Side-chain edits at the interface of a nanobody and a BolA-like protein

The target is a BolA-like protein from Gammaproteobacteria, possibly a single domain of the full protein. Its site combines a helical surface, an adjoining strand and nearby loop residues.

Target sequence: MSPEKIREMIQSVIEDAQVKMTGEDCNFAIEVISASFEGKSPLQRHRMVNDIFKDEFASGALHALSIKTKLPE

Starting nanobody (VHH) sequence: EVQLVESGGGVVQPGGSLRLSCAASGFTGIIFEMYWYRQAAGIERELIASITDVGITKYVDSVKGRFTISRDNSENTMYLQMNSLRAEDTGLYYCAADTYNPETDEFHLFYWGQGTLVTVSS

Predicted starting complex, target first:
């Protein structure tokens, strides 16, 4: 699983997302910046992000992902 | 360090029952959702059941009516009651969990256990 693929997958669902990444292999830490998070509860943001990668966690293409969600400045 | 430890696997006859447990420790924040996956030899892991922190459950069709997921939030432990077991239920059963840390506003998707083996054979 590459950083470019992770960015593409996020942006396909959250079109305005800016994605900052660290990490390598199948263990990434990312920061996702989008106006789409405005007014969302933590549970709602969890759902938005979890749904993107469900198949990749099942297949083992991703092992783990740490995510911060932020609003644009 | 975050750990998920499965237990309760074993060998059972068709039609039998097992109860799996998954104990979570070492995490920061709260566990929003916990999952049971299973993997038969030569096949991708499949999600079979999930449960949210408020008790909303989901199941795949192949286990509906036979398996029941539950969790004890005070002990951070999830359970899978498996009834009417069939040979096709044989596999390595994994628990997984997603966490949220409200102090850092950070989600961690999928902490994984090491798995517990369930064998259904006559």
């Amino acid at each position: 699983m590459s950083p470019e693929k992770i960015r593409e997958m996020i942006q396909s669902v959250i079109e305005d997302a800016q994605v900052k990444m660290t990490g390598e292999d199948c263990n990434f830490a990312i920061e996702v910046i989008s106006a789409s998070f405005e007014g969302k509860s933590p549970l709602q943001r969890h759902r938005m992000v979890n749904d993107i990668f469900k198949d990749e966690f099942a297949s083992g293409a991703l092992h783990a992902l740490s995510i911060k969600t932020k609003l644009p400045e | 360090e975050v750990q998920l430890v499965e237990s309760g696997g074993g060998v059972v006859q068709p039609g039998g029952s097992l109860r799996l447990s998954c104990a979570a420790s070492g995490f920061t924040g709260i566990i929003f959702e916990m999952y049971w996956y299973r993997q038969a030899a030569g096949i991708e892991r499949e999600l079979i059941a999930s449960i949210t922190d408020v008790g909303i459950t989901k199941y795949v069709d192949s286990v509906k009516g036979r398996f029941t997921i539950s969790r004890d939030n005070s002990e951070n432990t999830m359970y899978l009651q498996m009834n009417s077991l069939r040979a096709e239920d044989t596999g390595l059963y994994y628990c997984a969990a997603d966490t949220y840390n409200p102090e850092t506003d950070e989600f961690h998707l999928f902490y994984w256990g090491q798995g517990t083996l369930v064998t259904v054979s006559s």

Residues are numbered sequentially along each chain, without an antibody numbering scheme. All structures are computed, and every statement about binding is a prediction from a modelled interface rather than a measurement.

In the starting design, CDR1 lies against the target helix bearing Pro42, Leu43, His46, Arg47 and Asn50. CDR3 meets the same helix and forms backbone hydrogen bonds with target Leu65 and Ile67, while framework residues reach target Phe57, Ala58, Ser59 and His63. Each design is made from, and compared with, the best so far, called the reference.

1. The edit H108Q replaces a CDR3 histidine that hydrogen-bonds to Ser66 on the target strand. Predicted affinity decreases, and the starting design remains the reference. The variant cannot be placed reliably on the target, so its contacts are unknown, although glutamine may be a poor substitute for the ring beside this strand.

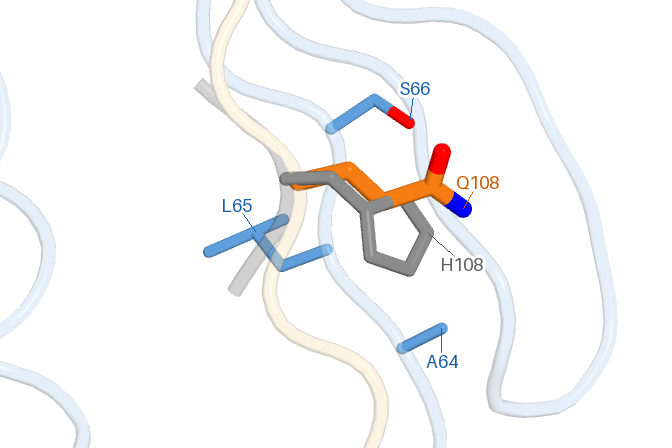
H108Q is shown with the old side chain in gray, the new one in orange, and target Ala64, Leu65 and Ser66 in blue. Here and below, any dashes link polar atoms that lie close in one sampled model; some don't hold up in repeat predictions, and the text doesn't count them.

2. Two CDR3 edits come together, D98S and F110M. Binder Asp98 hydrogen-bonds to target His46 and Asn50 and rests against the histidine, while binder Phe110 touches target Phe57. Predicted binding is stronger, and this design becomes the reference. Ser98 keeps only the His46 interactions, and Met110 still meets Phe57. Elsewhere, binder Arg45 gains a hydrogen bond to the backbone of target Ala58, and binder Leu109 reaches target His46. A smaller residue and a more flexible one may let the loop settle better, but this comparison cannot separate their effects.

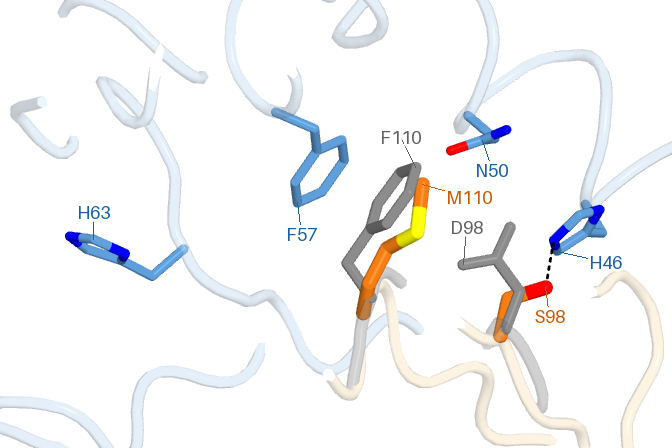
D98S and F110M are shown with target His46, Asn50, Phe57 and His63.

3. In CDR1, F32R puts arginine in place of a phenylalanine lying against target Pro42, Leu43 and His46. The edit is expected to hurt and is not kept. Of those partners, Arg32 retains only Leu43, and it sits near target Arg47, suggesting both poorer packing and charge repulsion. Binder Trp112 gains contact with target His63, but binder Tyr35 and Arg45 lose their hydrogen bonds, and binder Asp105 loses its salt bridge to target Arg45.

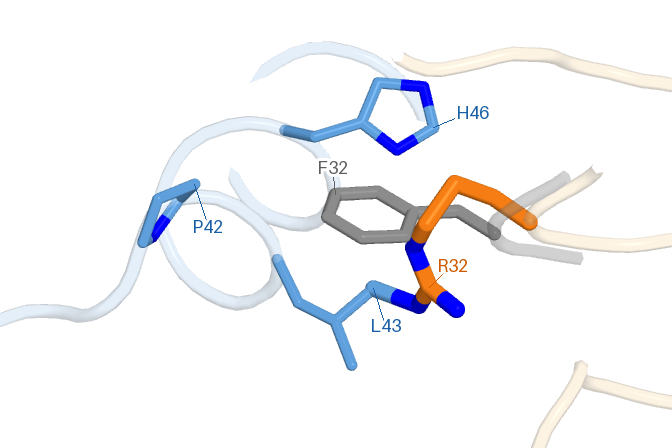
F32R is shown with target Pro42, Leu43 and His46.

4. S98R changes the CDR3 serine that touches and hydrogen-bonds to target His46. Predicted affinity decreases sharply, so serine stays. No dependable model of the complex emerges. A long, positive side chain plausibly fits badly in a space that accommodates the shorter serine and aspartate.

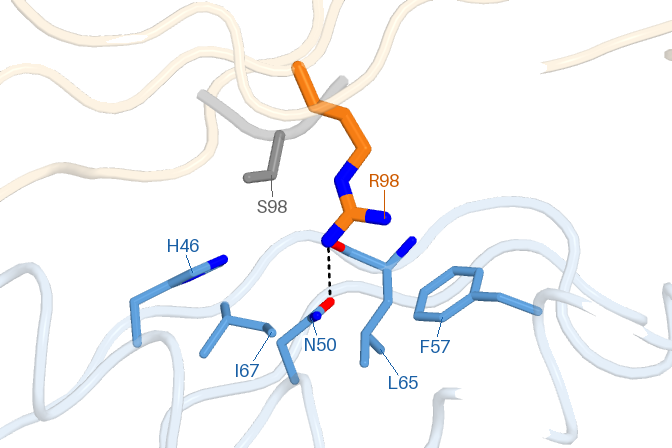
S98R is shown with target His46, Asn50, Phe57, Leu65 and Ile67.

5. This design combines F32M and Y35L in CDR1, where Phe32 covers target Pro42, Leu43 and His46 and Tyr35 hydrogen-bonds to target Asn50. Predicted affinity is essentially unchanged, and the reference stands. Met32 covers the same patch, Leu35 has no consistent partner, and binder Glu33 loses its salt bridge to target Arg47. Either the lost polar interactions matter little or the two edits offset each other.

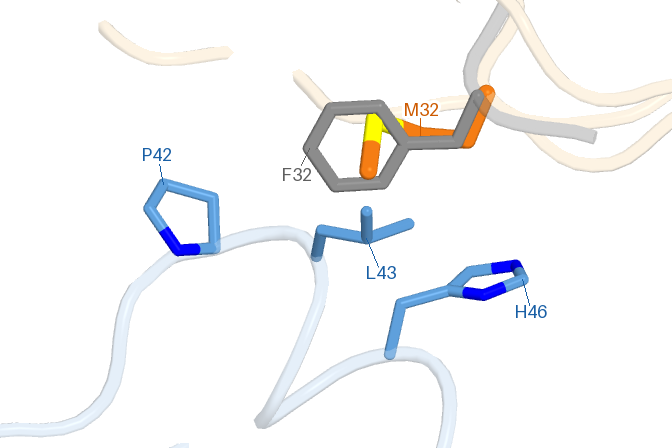
F32M is shown with target Pro42, Leu43 and His46.

6. F32Y adds a hydroxyl to the binder ring that rests on target Pro42, Leu43 and His46. Predicted binding is weaker, and the edit is dropped. Tyr32 touches only Leu43. Although binder Trp112 gains contact with target His63, the hydrogen bond from binder Arg45 and the salt bridge from binder Asp105 disappear. The longer, more polar side chain probably sits less well on this largely nonpolar patch.

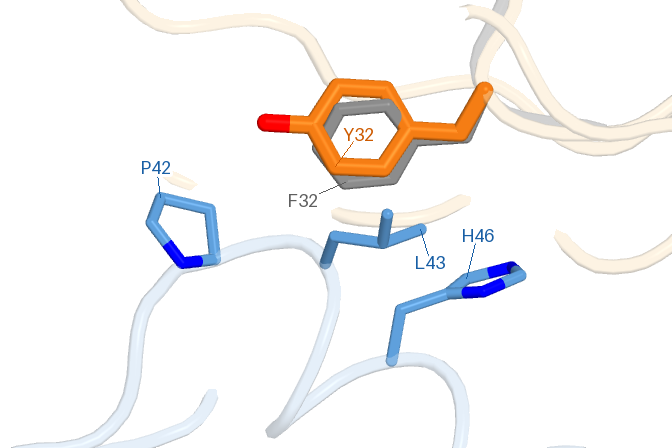
F32Y is shown with target Pro42, Leu43 and His46.

7. F32I exchanges the same ring, with its contacts to target Pro42, Leu43 and His46, for a branched aliphatic side chain. Predicted affinity increases, making this the new reference. Ile32 preserves these contacts, while binder Tyr35 gains a hydrogen bond to target His46 and binder Trp112 settles against target His63. The patch appears to suit a compact hydrophobic residue and to have no need of an aromatic one.

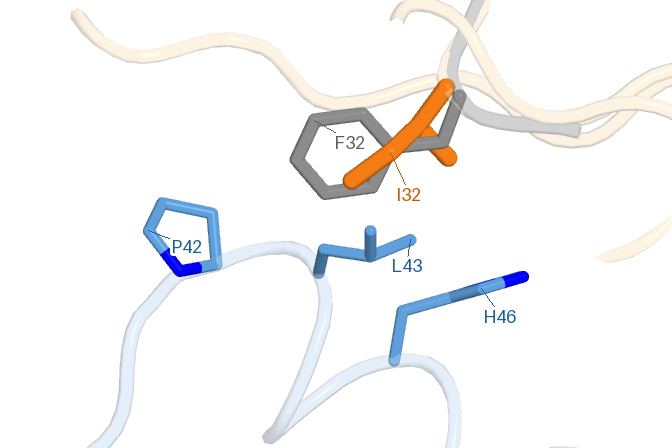
F32I is shown with target Pro42, Leu43 and His46.

8. In CDR2, D53I replaces an aspartate that has no persistent contact with the target. The edit is expected to help and is carried forward. Ile53 also lacks a steady partner, and the only new contact lies elsewhere, between binder Glu106 and target Ser66. The contacts offer no clear explanation for the gain.

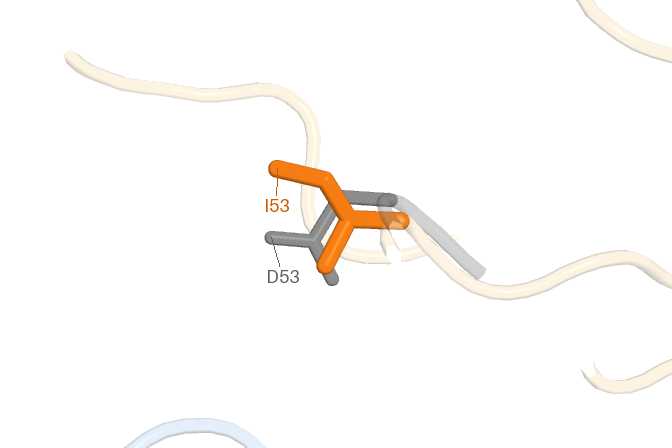
D53I is shown with no target residue near enough to be drawn.

9. M110F restores the original phenylalanine in CDR3, where methionine lies against target Phe57. Predicted binding is much weaker, so the reference keeps Met110. Phe110 still touches Phe57, but binder Trp112 no longer does. Flexible methionine may allow both binder residues to share the target ring, whereas phenylalanine crowds its neighbour. This single edit also suggests that Met110 contributes to the gain in design 2.

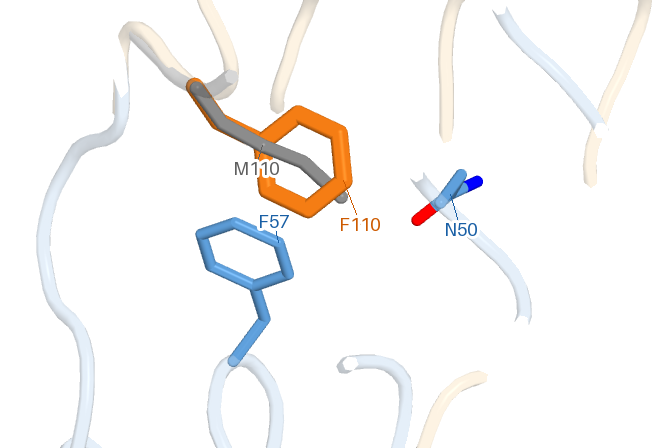
M110F is shown with target Asn50 and Phe57.

10. E106L alters a CDR3 glutamate that lies along target Ser66 and Lys68. Predicted affinity stays about level, and the edit is not adopted. Leu106 keeps both contacts and adds target Ile67. The negative charge may be dispensable here, or the extra packing may make up for its loss.

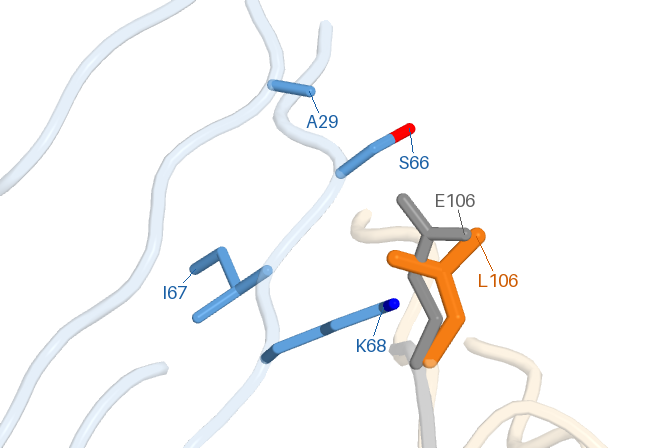
E106L is shown with target Ala29, Ser66, Ile67 and Lys68.

11. F107P changes a CDR3 residue whose ring meets target Pro42, Arg45 and His46 and whose backbone hydrogen-bonds to that of target Ile67. The edit is expected to hurt severely and is discarded. The variant's position on the target is uncertain. Proline lacks both the aromatic ring and a backbone amide hydrogen, so it could disrupt helix packing and strand pairing at once.

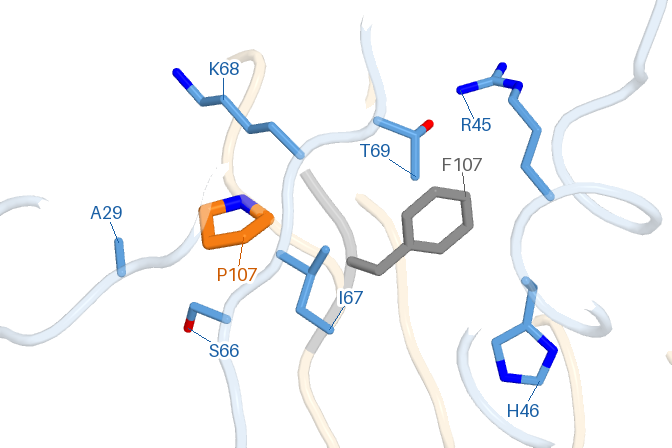
F107P is laid onto the earlier design's pose, with target Ala29, Arg45, His46, Ser66, Ile67, Lys68 and Thr69.

12. Y35R substitutes arginine for the CDR1 tyrosine that hydrogen-bonds to target Asn50. Predicted affinity decreases, leaving the reference in place. Arg35 also bonds to Asn50, so the contacts alone do not account for the result. Since leucine is tolerated in design 5, the cost may come from adding positive charge beside a target helix that already carries arginines.

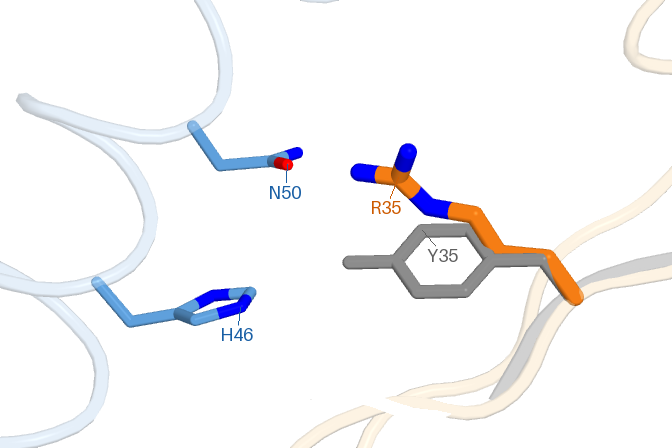
Y35R is shown with target His46 and Asn50.

13. I32Q and H108L are made together. Binder Ile32 covers target Pro42, Leu43 and His46, and binder His108 hydrogen-bonds to target Ser66. Predicted binding is far weaker, and neither edit is kept. The complex is too uncertain for contacts to be read. Glutamine brings polarity to a hydrophobic contact and leucine's side chain cannot form hydrogen bonds, so either or both could be responsible.

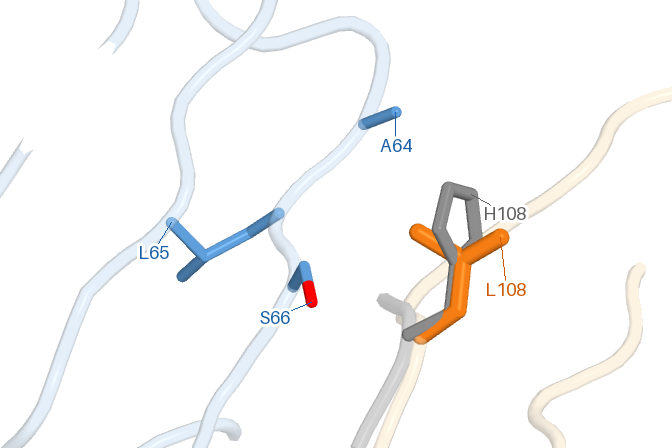
H108L is shown with target Ala64, Leu65 and Ser66.

14. This design pairs I32N with T104E. Binder Ile32 sits on target Pro42, Leu43 and His46, while Thr104 in CDR3 only grazes target Lys68. Predicted affinity decreases greatly, and the reference is retained. Asn32 trades its packing for a hydrogen bond to His46, and Glu104 remains marginal. Binder Glu33 and Ser98 lose their packing against His46, and binder Arg45 loses a hydrogen bond to the backbone of target Phe57. Lost hydrophobic contact at position 32 is the likelier cause, though the edits are not tested apart.

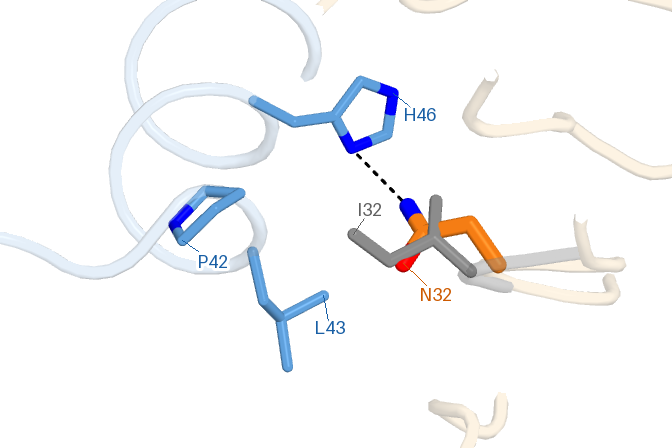
I32N is shown with target Pro42, Leu43 and His46.

15. K58Q replaces a CDR2 lysine whose positive charge lies near target Arg47. Predicted binding hardly changes, so lysine remains. Gln58 just brushes Arg47, and binder Glu106 loses contact with target Ser66. The apparent repulsion may cost little, perhaps because lysine can move toward solvent.

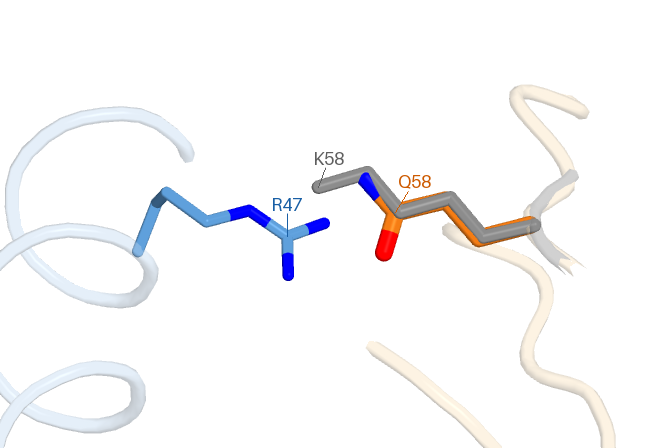
K58Q is shown with target Arg47.

16. Y100W enlarges a CDR3 aromatic residue resting on target Pro42. The edit is expected neither to help nor to hurt appreciably, and it is not taken up. Trp100 meets the same proline, while binder Glu106 again parts from target Ser66. Either ring seems sufficient, as the larger one finds no additional partner.

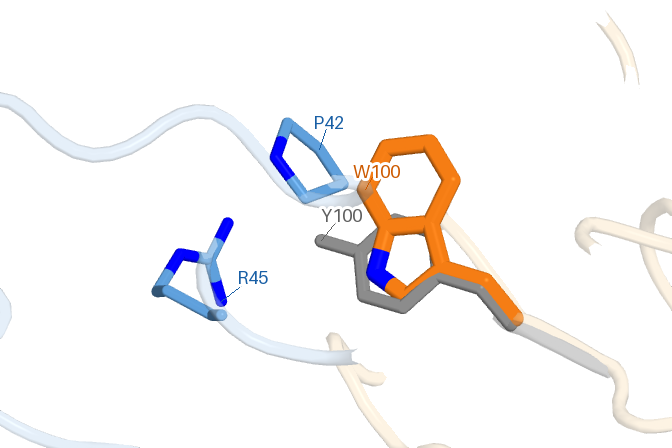
Y100W is shown with target Pro42 and Arg45.

17. I32F and M110F return two binder positions to phenylalanine, replacing the isoleucine on target Pro42, Leu43 and His46 and the methionine on target Phe57. Predicted binding is much weaker, and the reference holds. Both rings keep those partners, Phe110 adds target Asn50, and binder Phe107 gains packing against target Ile67. However, binder Glu33 loses contact with target His46, as does binder Thr52 with target Leu43. Together with designs 7 and 9, this suggests that the bulkier rings fit less well despite reaching the same residues.

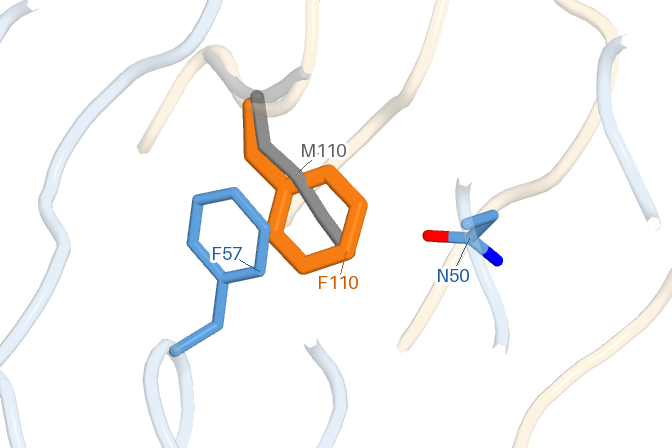
M110F is shown with target Asn50 and Phe57.

The best design overall is design 8, which carries F32I, D53I, D98S and F110M. Its predicted binding is far stronger than that of the starting nanobody, and its interface is modelled with confidence.

Final sequence: EVQLVESGGGVVQPGGSLRLSCAASGFTGIIIEMYWYRQAAGIERELIASITIVGITKYVDSVKGRFTISRDNSENTMYLQMNSLRAEDTGLYYCAASTYNPETDEFHLMYWGQGTLVTVSS

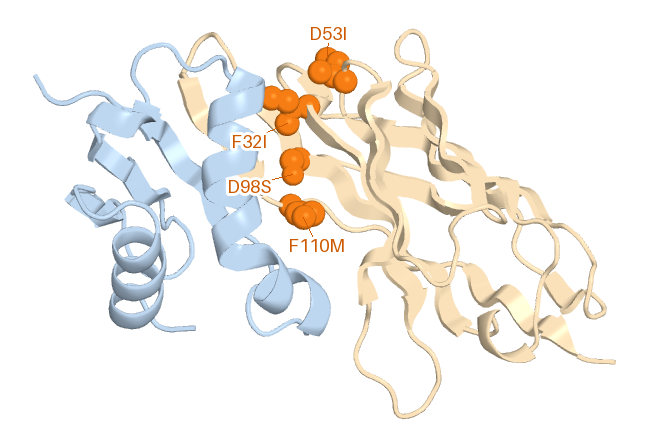
The final complex is shown with the target in pale blue, the binder in pale orange, and side chains that differ from the start as orange spheres.

Against this target, the predictions favor well-fitted hydrophobic side chains on two patches. Binder position 32 covers target Pro42, Leu43 and His46, where isoleucine does best of the residues tried. Position 110 shares target Phe57 with binder Trp112, and methionine is strongly preferred to phenylalanine. Between the patches, the predictions favor a small residue such as serine at binder position 98, beside target His46. They also support keeping binder Phe107 and His108, in the CDR3 stretch that, with Leu109, pairs with the target strand. Isoleucine is favored at binder position 53 for reasons the contacts leave open, while the edits tried at 58, 100 and 106 make little difference.

The changes to avoid, on these predictions, are arginine at binder positions 32, 35 and 98, tyrosine and probably other polar residues at 32, proline at 107, and phenylalanine at 110.